# Variants of a minibinder against 5-deoxy-glucuronate isomerase

The target was 5-deoxy-glucuronate isomerase: MATNTSDRWMHPRGDLSRDGWESVVDERIDGWQHTGLRIAELSPGRELELRAGGVERIVVPLSGSFSVRHGDHTTFLHGRASVFDGPTDVLYLGVDTSAAISGEGRVAVAEAPARTHYPTRRISAEEVPVELRGAGRSSRQVHNFGTPGALDADRLIVCEVITPAENWSSYPAHKHDEDLPGHESQLEEIYYFESAVSRGLDAPVNADAFGLFSTTSSPAGDIAIDGQVRIGDIALVPYGYHGPAVAAPGYDLYYLNVMAGPGKERSWLISDHPDHAWIRGTWDGQDIDPRLPYRPRRPAESTESRGDEPRTSSTGGRP

The starting binder was: MKLRPLFTVYYNALDEDGEFDENADKRYIVFYDEEEEKYVLKRLEPDDDEDDEDDLEIVYIFYD

A model of the two together, with the target as the first chain:
């Protein structure tokens, strides 16, 4: 029967190219029905259309800055220099909202089929809940801009994760493929990856940054992803234990997680792989990796027209 | 020192439900010091007034 589950569920950059997007994940992929993702690089003068329909969305700058026109409004996303520069502002678009994205850089659009409309909302980088999770060599930084408690949405659950070099994230491996209220959620999950030479290292121009990602089967189904992941690669996890996601020495790893499922509650409850759950107990007494939190290498020049630039105003009219 | 707040950080404070534990004792604010051109991490205990940045304890300074 299906003997190449990595071939079905692991998609190198460009494999899902469609309609002017670098990658499109949606229900046209066999066995996939609760989430979507679009990835694109934009140049000035180009505009990407998001048609109104039965999906809710979050627009996430990966690098660069963007304007999003929706209805009579235009929302500016200041963005970031890279996914490793800390949190970014994002824009939630409720179901049945059309939009057009312009600007320059790399952008992700997370999607989920939805029925209940929630208002369009920009979440500033300062508002994003940033969590340092794990300890020791299982340390990572999680930006919870699209999770329950951080954002009101119908189905969609989105966060992103920075894993510093030499750390294991999405670990211990866990699943959310059974609807057991109060105990586990049933959620499809997209992993969109990036990797780069680790912060603070000098590398030759030919450095080829990568991480590793793995899944194993659960009672809900067979899945076996094992492989290297690089910028733009996408893994689809319809079920099963997923993790680890591992940052190689020398290279940082990023992933964007997009989740949704058929359950009545929009909740994110997981079950650890029973053979590995004990690992969480090893984190007691260990410190988080001292490289965290990641932040911009140097903040882009702020929009000084917003006051308090050079505080500028605290001493009466200095610059 | 001319600090601009960038974002707030929590340690292991979000569970799989995505809920914050407001009583987490490892909550921090990342600042950028525009005069010294460096990042400053200050600890914010549950009872601290985050509007009074000068009273917050510096726990780390980044130079990158």
């Amino acid at each position: 029967m299906a003997t190449n589950t990595s071939d079905r569920w692991m998609h190198p950059r460009g494999d899902l190219s469609r309609d002017g997007w670098e990658s499109v994940v949606d229900e046209r992929i066999d066995g996939w029905q609760h989430t979507g993702l679009r990835i694109a690089e934009l140049s000035p003068g180009r505009e990407l259309e998001l048609r109104a329909g039965g999906v809710e969305r979050i627009v996430v700058p990966l690098s660069g800055s963007f304007s999003v026109r929706h209805g009579d409004h235009t929302t500016f996303l200041h963005g970031r220099a890279s996914v490793f520069d800390g949190p970014t502002d994002v824009l939630y678009l409720g179901v049945d909202t059309s939009a057009a994205i312009s600007g320059e850089g790399r952008v992700a659009v997370a999607e989920a089929p939805a029925r209940t409309h929630y208002p369009t909302r920009r979440i500033s980088a300062e508002e994003v809940p940033v969590e340092l999770r794990g300890a020791g060599r299982s340390s990572r930084q999680v930006h919870n801009f699209g999770t329950p408690g951080a954002l009101d949405a119908d189905r969609l659950i989105v966060c992103e994760v920075i894993t510093p070099a030499e750390n294991w994230s999405s670990y211990p491996a866990h699943k959310h493929d059974e609807d057991l209220p109060g105990h586990e959620s049933q959620l499809e999950e997209i992993y969109y990856f990036e990797s780069a030479v680790s912060r603070g290292l000098d590398a030759p121009v030919n450095a080829d940054a990568f991480g590793l990602f793995s899944t194993t089967s659960s009672p809900a189904g067979d899945i076996a992803i094992d492989g290297q992941v690089r910028i733009g690669d996408i893994a689809l996890v319809p079920y099963g234990y997923h993790g680890p996601a591992v940052a190689a020495p020398g290279y940082d790893l990023y992933y964007l997680n997009v989740m949704a499922g058929p359950g009545k509650e929009r909740s994110w409850l997981i079950s650890d792989h029973p053979d590995h759950a004990w690992i969480r107990g090893t984190w007691d007494g260990q410190d988080i990796d001292p490289r965290l939190p990641y932040r911009p290498r140097r903040p882009a020049e702020s929009t000084e027209s917003r006051g308090d630039e050079p505080r500028t105003s605290s001493t009466g009219g200095r610059p | 020192m001319k600090l601009r707040p960038l974002f707030t950080v929590y340690y292991n404070a979000l569970d799989e439900d995505g809920e914050f534990d407001e009583n987490a004792d490892k909550r921090y604010i990342v600042f950028y010091d525009e005069e010294e051109e460096k990042y400053v991490l200050k600890r914010l205990e549950p009872d601290d007034d985050e509007d009074d940045e000068d009273d917050l304890e510096i726990v780390y300074i980044f130079y990158d």

All structures and binding outcomes here were predicted by computation, and none was measured in an experiment.

## The pairing strand, its loop and strand 3

The first mutant had glutamine in place of Tyr10, aspartate in place of Glu34 and glutamine in place of Glu37, and was predicted to be tolerated, with no real gain. Position 10, in binder strand 1, kept its backbone hydrogen bonds to target Val130 and Leu132, a pairing that needs no particular side chain. Loop position 34 had no steady contact either way, while position 37, in strand 3, lost its salt bridge to target Arg298. The binder shifted, lifting its Leu14 and Phe20 off the target. The starting design remained the running best.

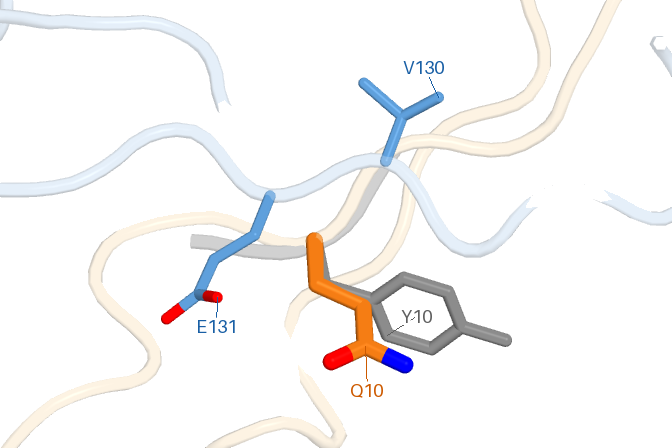
Glutamine (orange) in place of binder Tyr10 (gray), with target Val130 and Glu131 (blue). Dashes in these pictures mark polar contacts in a single prediction; the text goes by what most predictions agree on, which may be fewer bonds.

Methionine in place of Glu37 gave a poorer predicted binder, which could not be placed reliably on the target. Methionine cannot form the salt bridge to target Arg298, but neither could the tolerated glutamine. The position may simply prefer a polar side chain, although the glutamine had come with other replacements.

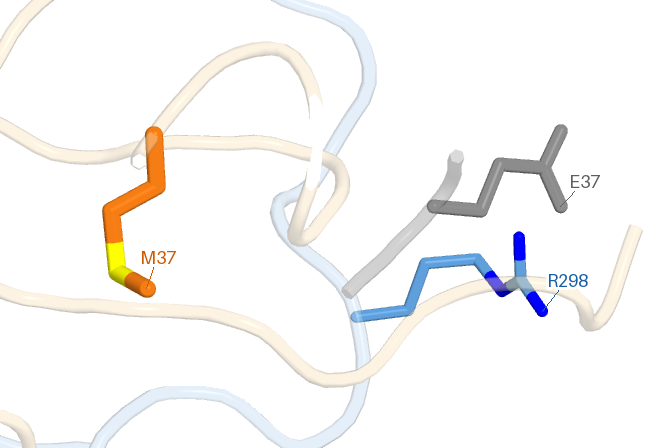
Methionine in place of Glu37, overlaid on the earlier pose, with target Arg298.

Tyrosine in place of Glu16 left predicted binding about the same and was not kept. The glutamate, in the loop after strand 1, had only grazed target Trp268 and Leu269, and the tyrosine found no lasting partner. The pose moved and binder Leu14 left target Glu131, apparently at little cost.

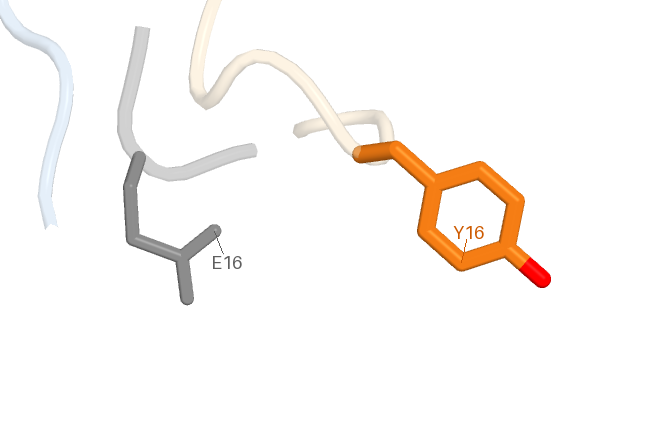
Tyrosine in place of Glu16, with the old binder overlaid on the new pose and no target residue near enough to draw.

## Strand 1 and its surroundings

Tyrosine in place of Phe7, together with asparagine in place of Asp64, was predicted to be damaging. Phe7, in strand 1, had nestled against target Pro87, Val130, Pro293 and Arg295, and the binder's terminal Asp64 had formed a salt bridge with that arginine. No dependable pose emerged. A hydroxyl in a largely nonpolar site, the lost charge or both could have been responsible.

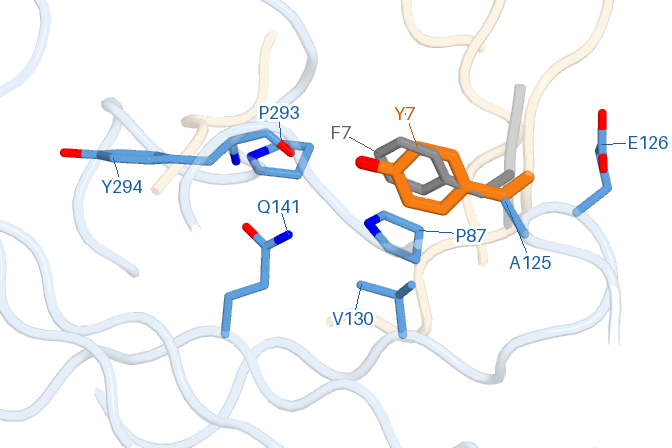
Tyrosine in place of Phe7, overlaid on the earlier pose, with target Pro87, Ala125, Glu126, Val130, Gln141, Pro293 and Tyr294.

Isoleucine in place of Phe7, on its own, made a poorer predicted binder, again with an uncertain placement. Hydrophobicity alone seemed insufficient: a shorter, branched side chain probably could not cover the target's prolines and valine as the flat ring had.

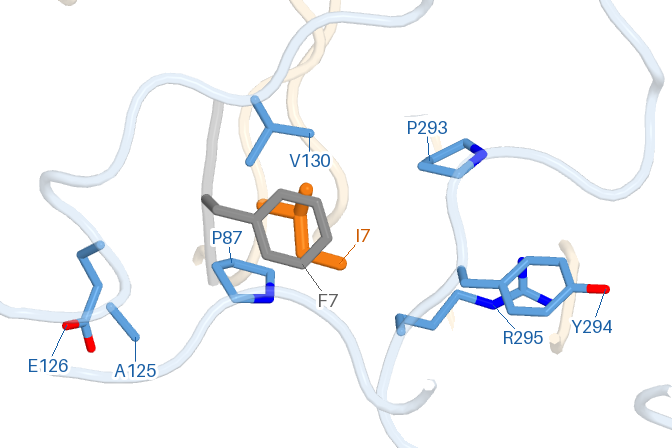
Isoleucine in place of Phe7, overlaid on the earlier pose, with target Pro87, Ala125, Glu126, Val130, Pro293, Tyr294 and Arg295.

Glutamate in place of Leu6 and leucine in place of Phe20 were jointly predicted to be damaging, and left the pose unresolved. Leu6, in strand 1, had brushed target Ala125 and Glu126, and Phe20, in the following loop, had rested on target Pro129. Repulsion from Glu126 and the loss of a ring against proline were both plausible causes.

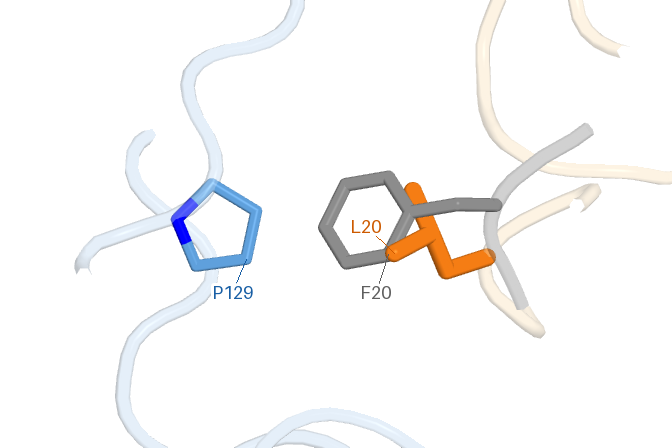
Leucine in place of Phe20, with target Pro129.

With proline in place of Thr8 and asparagine in place of Asp17, the mutant was a far better predicted binder and became the running best. Its local contacts did not explain the gain. Position 8, in strand 1, went from skimming target Val128 and Val130 to skimming only Val130, and loop position 17 went from faint contact with target Pro148, Trp268 and Leu269 to Leu269 alone.

The binder did settle differently. Its Phe20 gained a backbone hydrogen bond to target Pro148, its Tyr11 took over from Asn12 in bonding to target Gly134, and its Ala13 succeeded Leu14 against target Glu131. Proline may have stiffened a useful conformation, but neither replacement was tested alone.

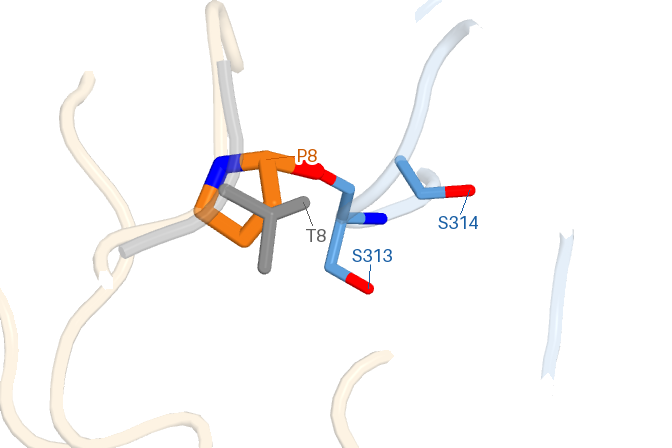
Proline in place of Thr8, with target Ser313 and Ser314.

Lysine in place of Pro5 was predicted to be advantageous and was carried forward. Neither residue, at the start of strand 1, held a steady target contact, and binder Arg4 lost a hydrogen bond to the backbone of target Ala300. The contacts thus offered no explanation, though removing proline might have eased the strand's geometry.

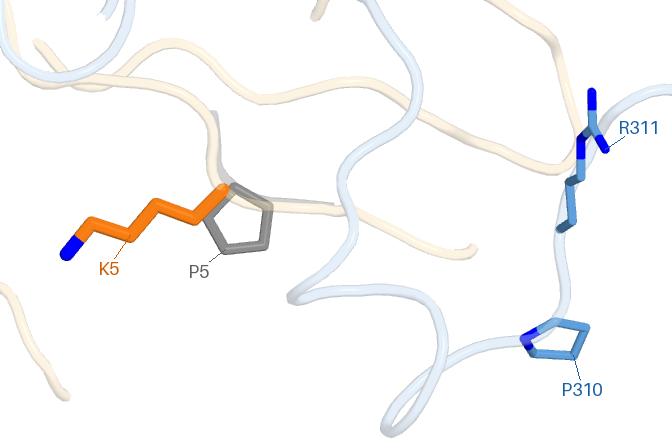
Lysine in place of Pro5, with target Pro310 and Arg311.

## The binder's sheet and the target's C-terminal loop

Glutamate in place of Tyr11 produced a poorer predicted binder than the running best. The tyrosine, in strand 1, had lain across target Leu132, Arg133, Gly134 and Ile288 and hydrogen-bonded to the Gly134 backbone. Glutamate reached only Ile288, and that smaller footprint probably accounted for the decline. As the pose shifted, binder Phe7 gained packing while Leu6, Ala13 and Leu14 lost some.

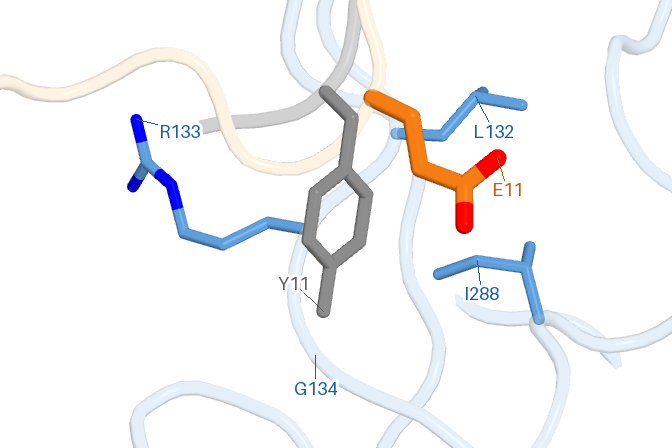
Glutamate in place of Tyr11, with target Leu132, Arg133, Gly134 and Ile288.

The next mutant combined glutamate in place of Tyr11, methionine in place of Val30 and lysine in place of Tyr60. It was a better predicted binder, and all three replacements entered the running best. Glu11 again touched only target Ile288. In strand 2, Met30 packed against target Pro293, which valine had scarcely reached, and in strand 4, Lys60 turned a glancing contact with target Pro290 into a hydrogen bond to its backbone.

In the adjusted pose, binder Phe7 gained packing on target Pro87 and Pro293 and binder Pro8 paired with the backbone of target Val130, while binder Leu6, Val9 and Ala13 lost contacts. Since Glu11 alone had been damaging, the other two replacements together evidently outweighed it, perhaps because long, flexible side chains could reach the target loop.

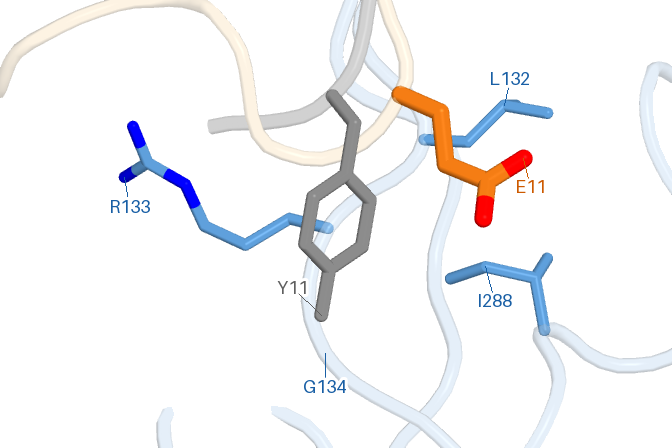
Glutamate in place of Tyr11 in the triple mutant, with target Leu132, Arg133, Gly134 and Ile288.

Isoleucine in place of Leu6, threonine in place of Gly18 and phenylalanine in place of Lys60 were predicted to be severely damaging, with no trustworthy pose. Leu6 had only light contact with target Ala125 and Glu126, as had loop residue Gly18 with target Thr147 and Gly149. Phenylalanine could not supply lysine's hydrogen bond to target Pro290, and threonine may have restricted the binder's loop, but the effects could not be separated.

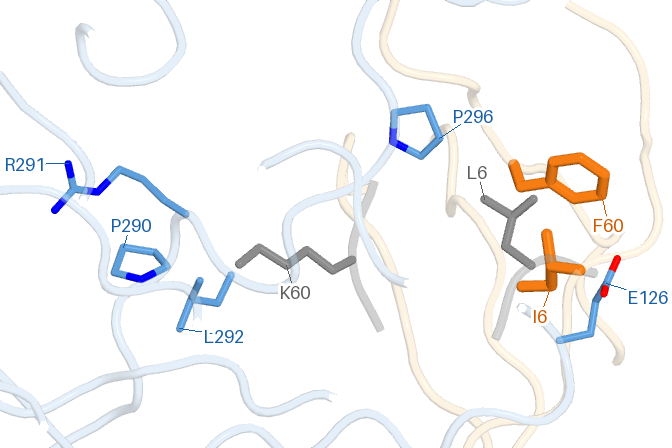
Phenylalanine in place of Lys60 and isoleucine in place of Leu6, overlaid on the earlier pose, with target Glu126, Pro290, Arg291, Leu292 and Pro296.

A mutant with tyrosine in place of Phe7, leucine in place of Met30 and tyrosine in place of Phe62 was a poorer predicted binder. Tyr7 stayed on target Pro87 and Val130 but traded Pro293 for a hydrogen bond to the Tyr294 backbone. Tyr62, in strand 4, stayed on target Arg295 but traded packing on Leu292 and Pro293 for a bond to the Leu292 backbone. Leu30 kept target Pro293 and added Arg295.

Elsewhere, binder Val9 gained contact with target Pro293, but binder Pro8, Tyr10 and Asp64 lost their links to target Val130, Pro129 and Arg199, respectively. The new hydrogen bonds apparently did not repay these losses.

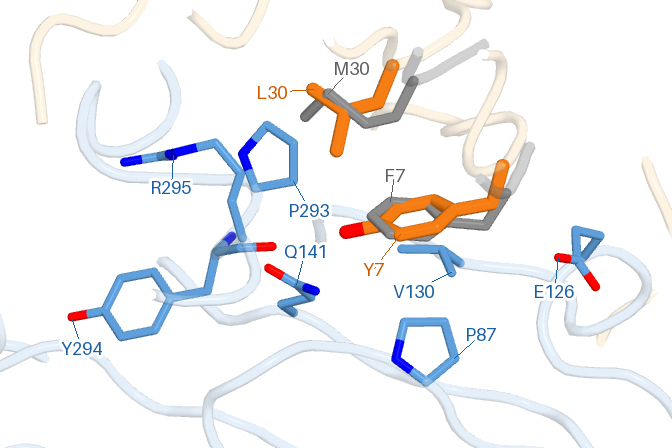
Tyrosine in place of Phe7 and leucine in place of Met30, with target Pro87, Glu126, Val130, Gln141, Pro293, Tyr294 and Arg295.

Aspartate in place of Glu16, serine in place of Phe62 and isoleucine in place of Asp64 yielded a far poorer predicted binder that could not be positioned with confidence. In the running best, Glu16 had packed against target Ile270 and bonded to its backbone, Phe62 had covered target Leu292, Pro293 and Arg295, and Asp64 had formed salt bridges with target Arg199 and Arg295. Reach, a ring and a charge went at once, and any could have mattered.

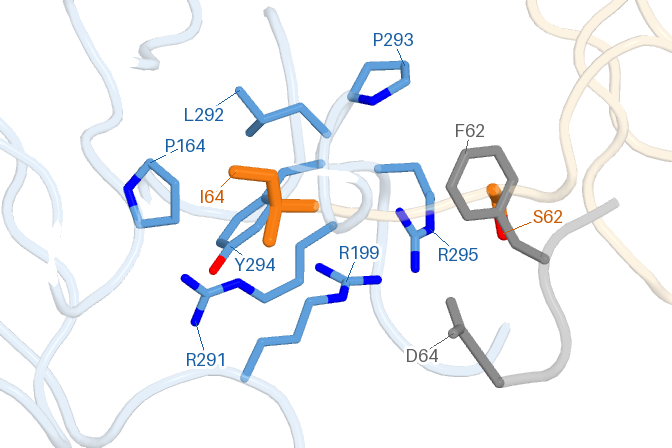
Isoleucine in place of Asp64 and serine in place of Phe62, overlaid on the earlier pose, with target Pro164, Arg199, Arg291, Leu292, Pro293, Tyr294 and Arg295.

Threonine in place of Val9, lysine in place of Glu11 and glutamine in place of Glu19 were predicted to be strongly damaging, and no reliable complex resulted. In strand 1, Val9 had leaned on target Leu132 and Glu11 on target Ile288, while loop residue Glu19 had met target Gly149. A hydroxyl beside leucine or the changes in charge might have been the cause.

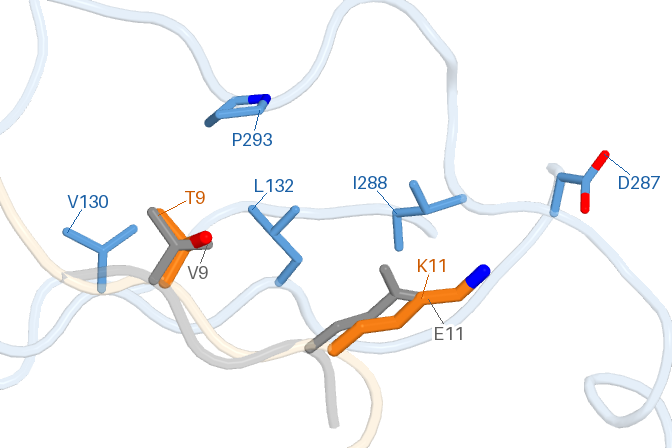
Threonine in place of Val9 and lysine in place of Glu11, with target Val130, Leu132, Asp287, Ile288 and Pro293.

## The whole interface

The best design overall carried Lys5, Pro8, Glu11, Asn17, Met30 and Lys60. It was a far better predicted binder than the start, with a confidently modelled interface.

Its sequence was: MKLRKLFPVYENALDENGEFDENADKRYIMFYDEEEEKYVLKRLEPDDDEDDEDDLEIVKIFYD

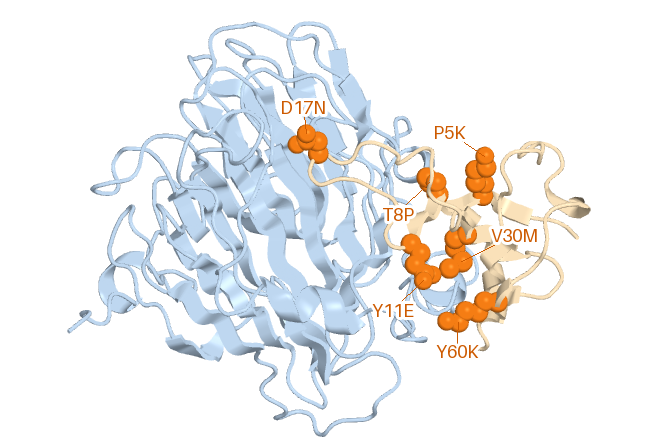
The final complex, with the target pale blue, the binder pale orange and side chains that differ from the start as orange spheres.

The predictions favored a binder whose positions 8, 10 and 12 paired backbone to backbone with target Val130 and Leu132, with nonpolar Val9 against Leu132. They favored surrounding target Pro293 with hydrophobic side chains, namely binder Phe7, Met30, Leu41 and Phe62. Around that patch, the preferred design offered a flexible hydrogen-bond donor at 60 for target Pro290 and an acid at 64 for target Arg199 and Arg295. Lys5 and the pairing of Pro8 with Asn17 also helped the binder, for less clear reasons.

Single replacements argued against isoleucine at 7, methionine at 37 and glutamate at 11 without Met30 and Lys60. Less certainly, the combined mutants argued against adding hydroxyls at 7, 9 or 62, or giving up the donor at 60, the ring at 62 or the charge at 64.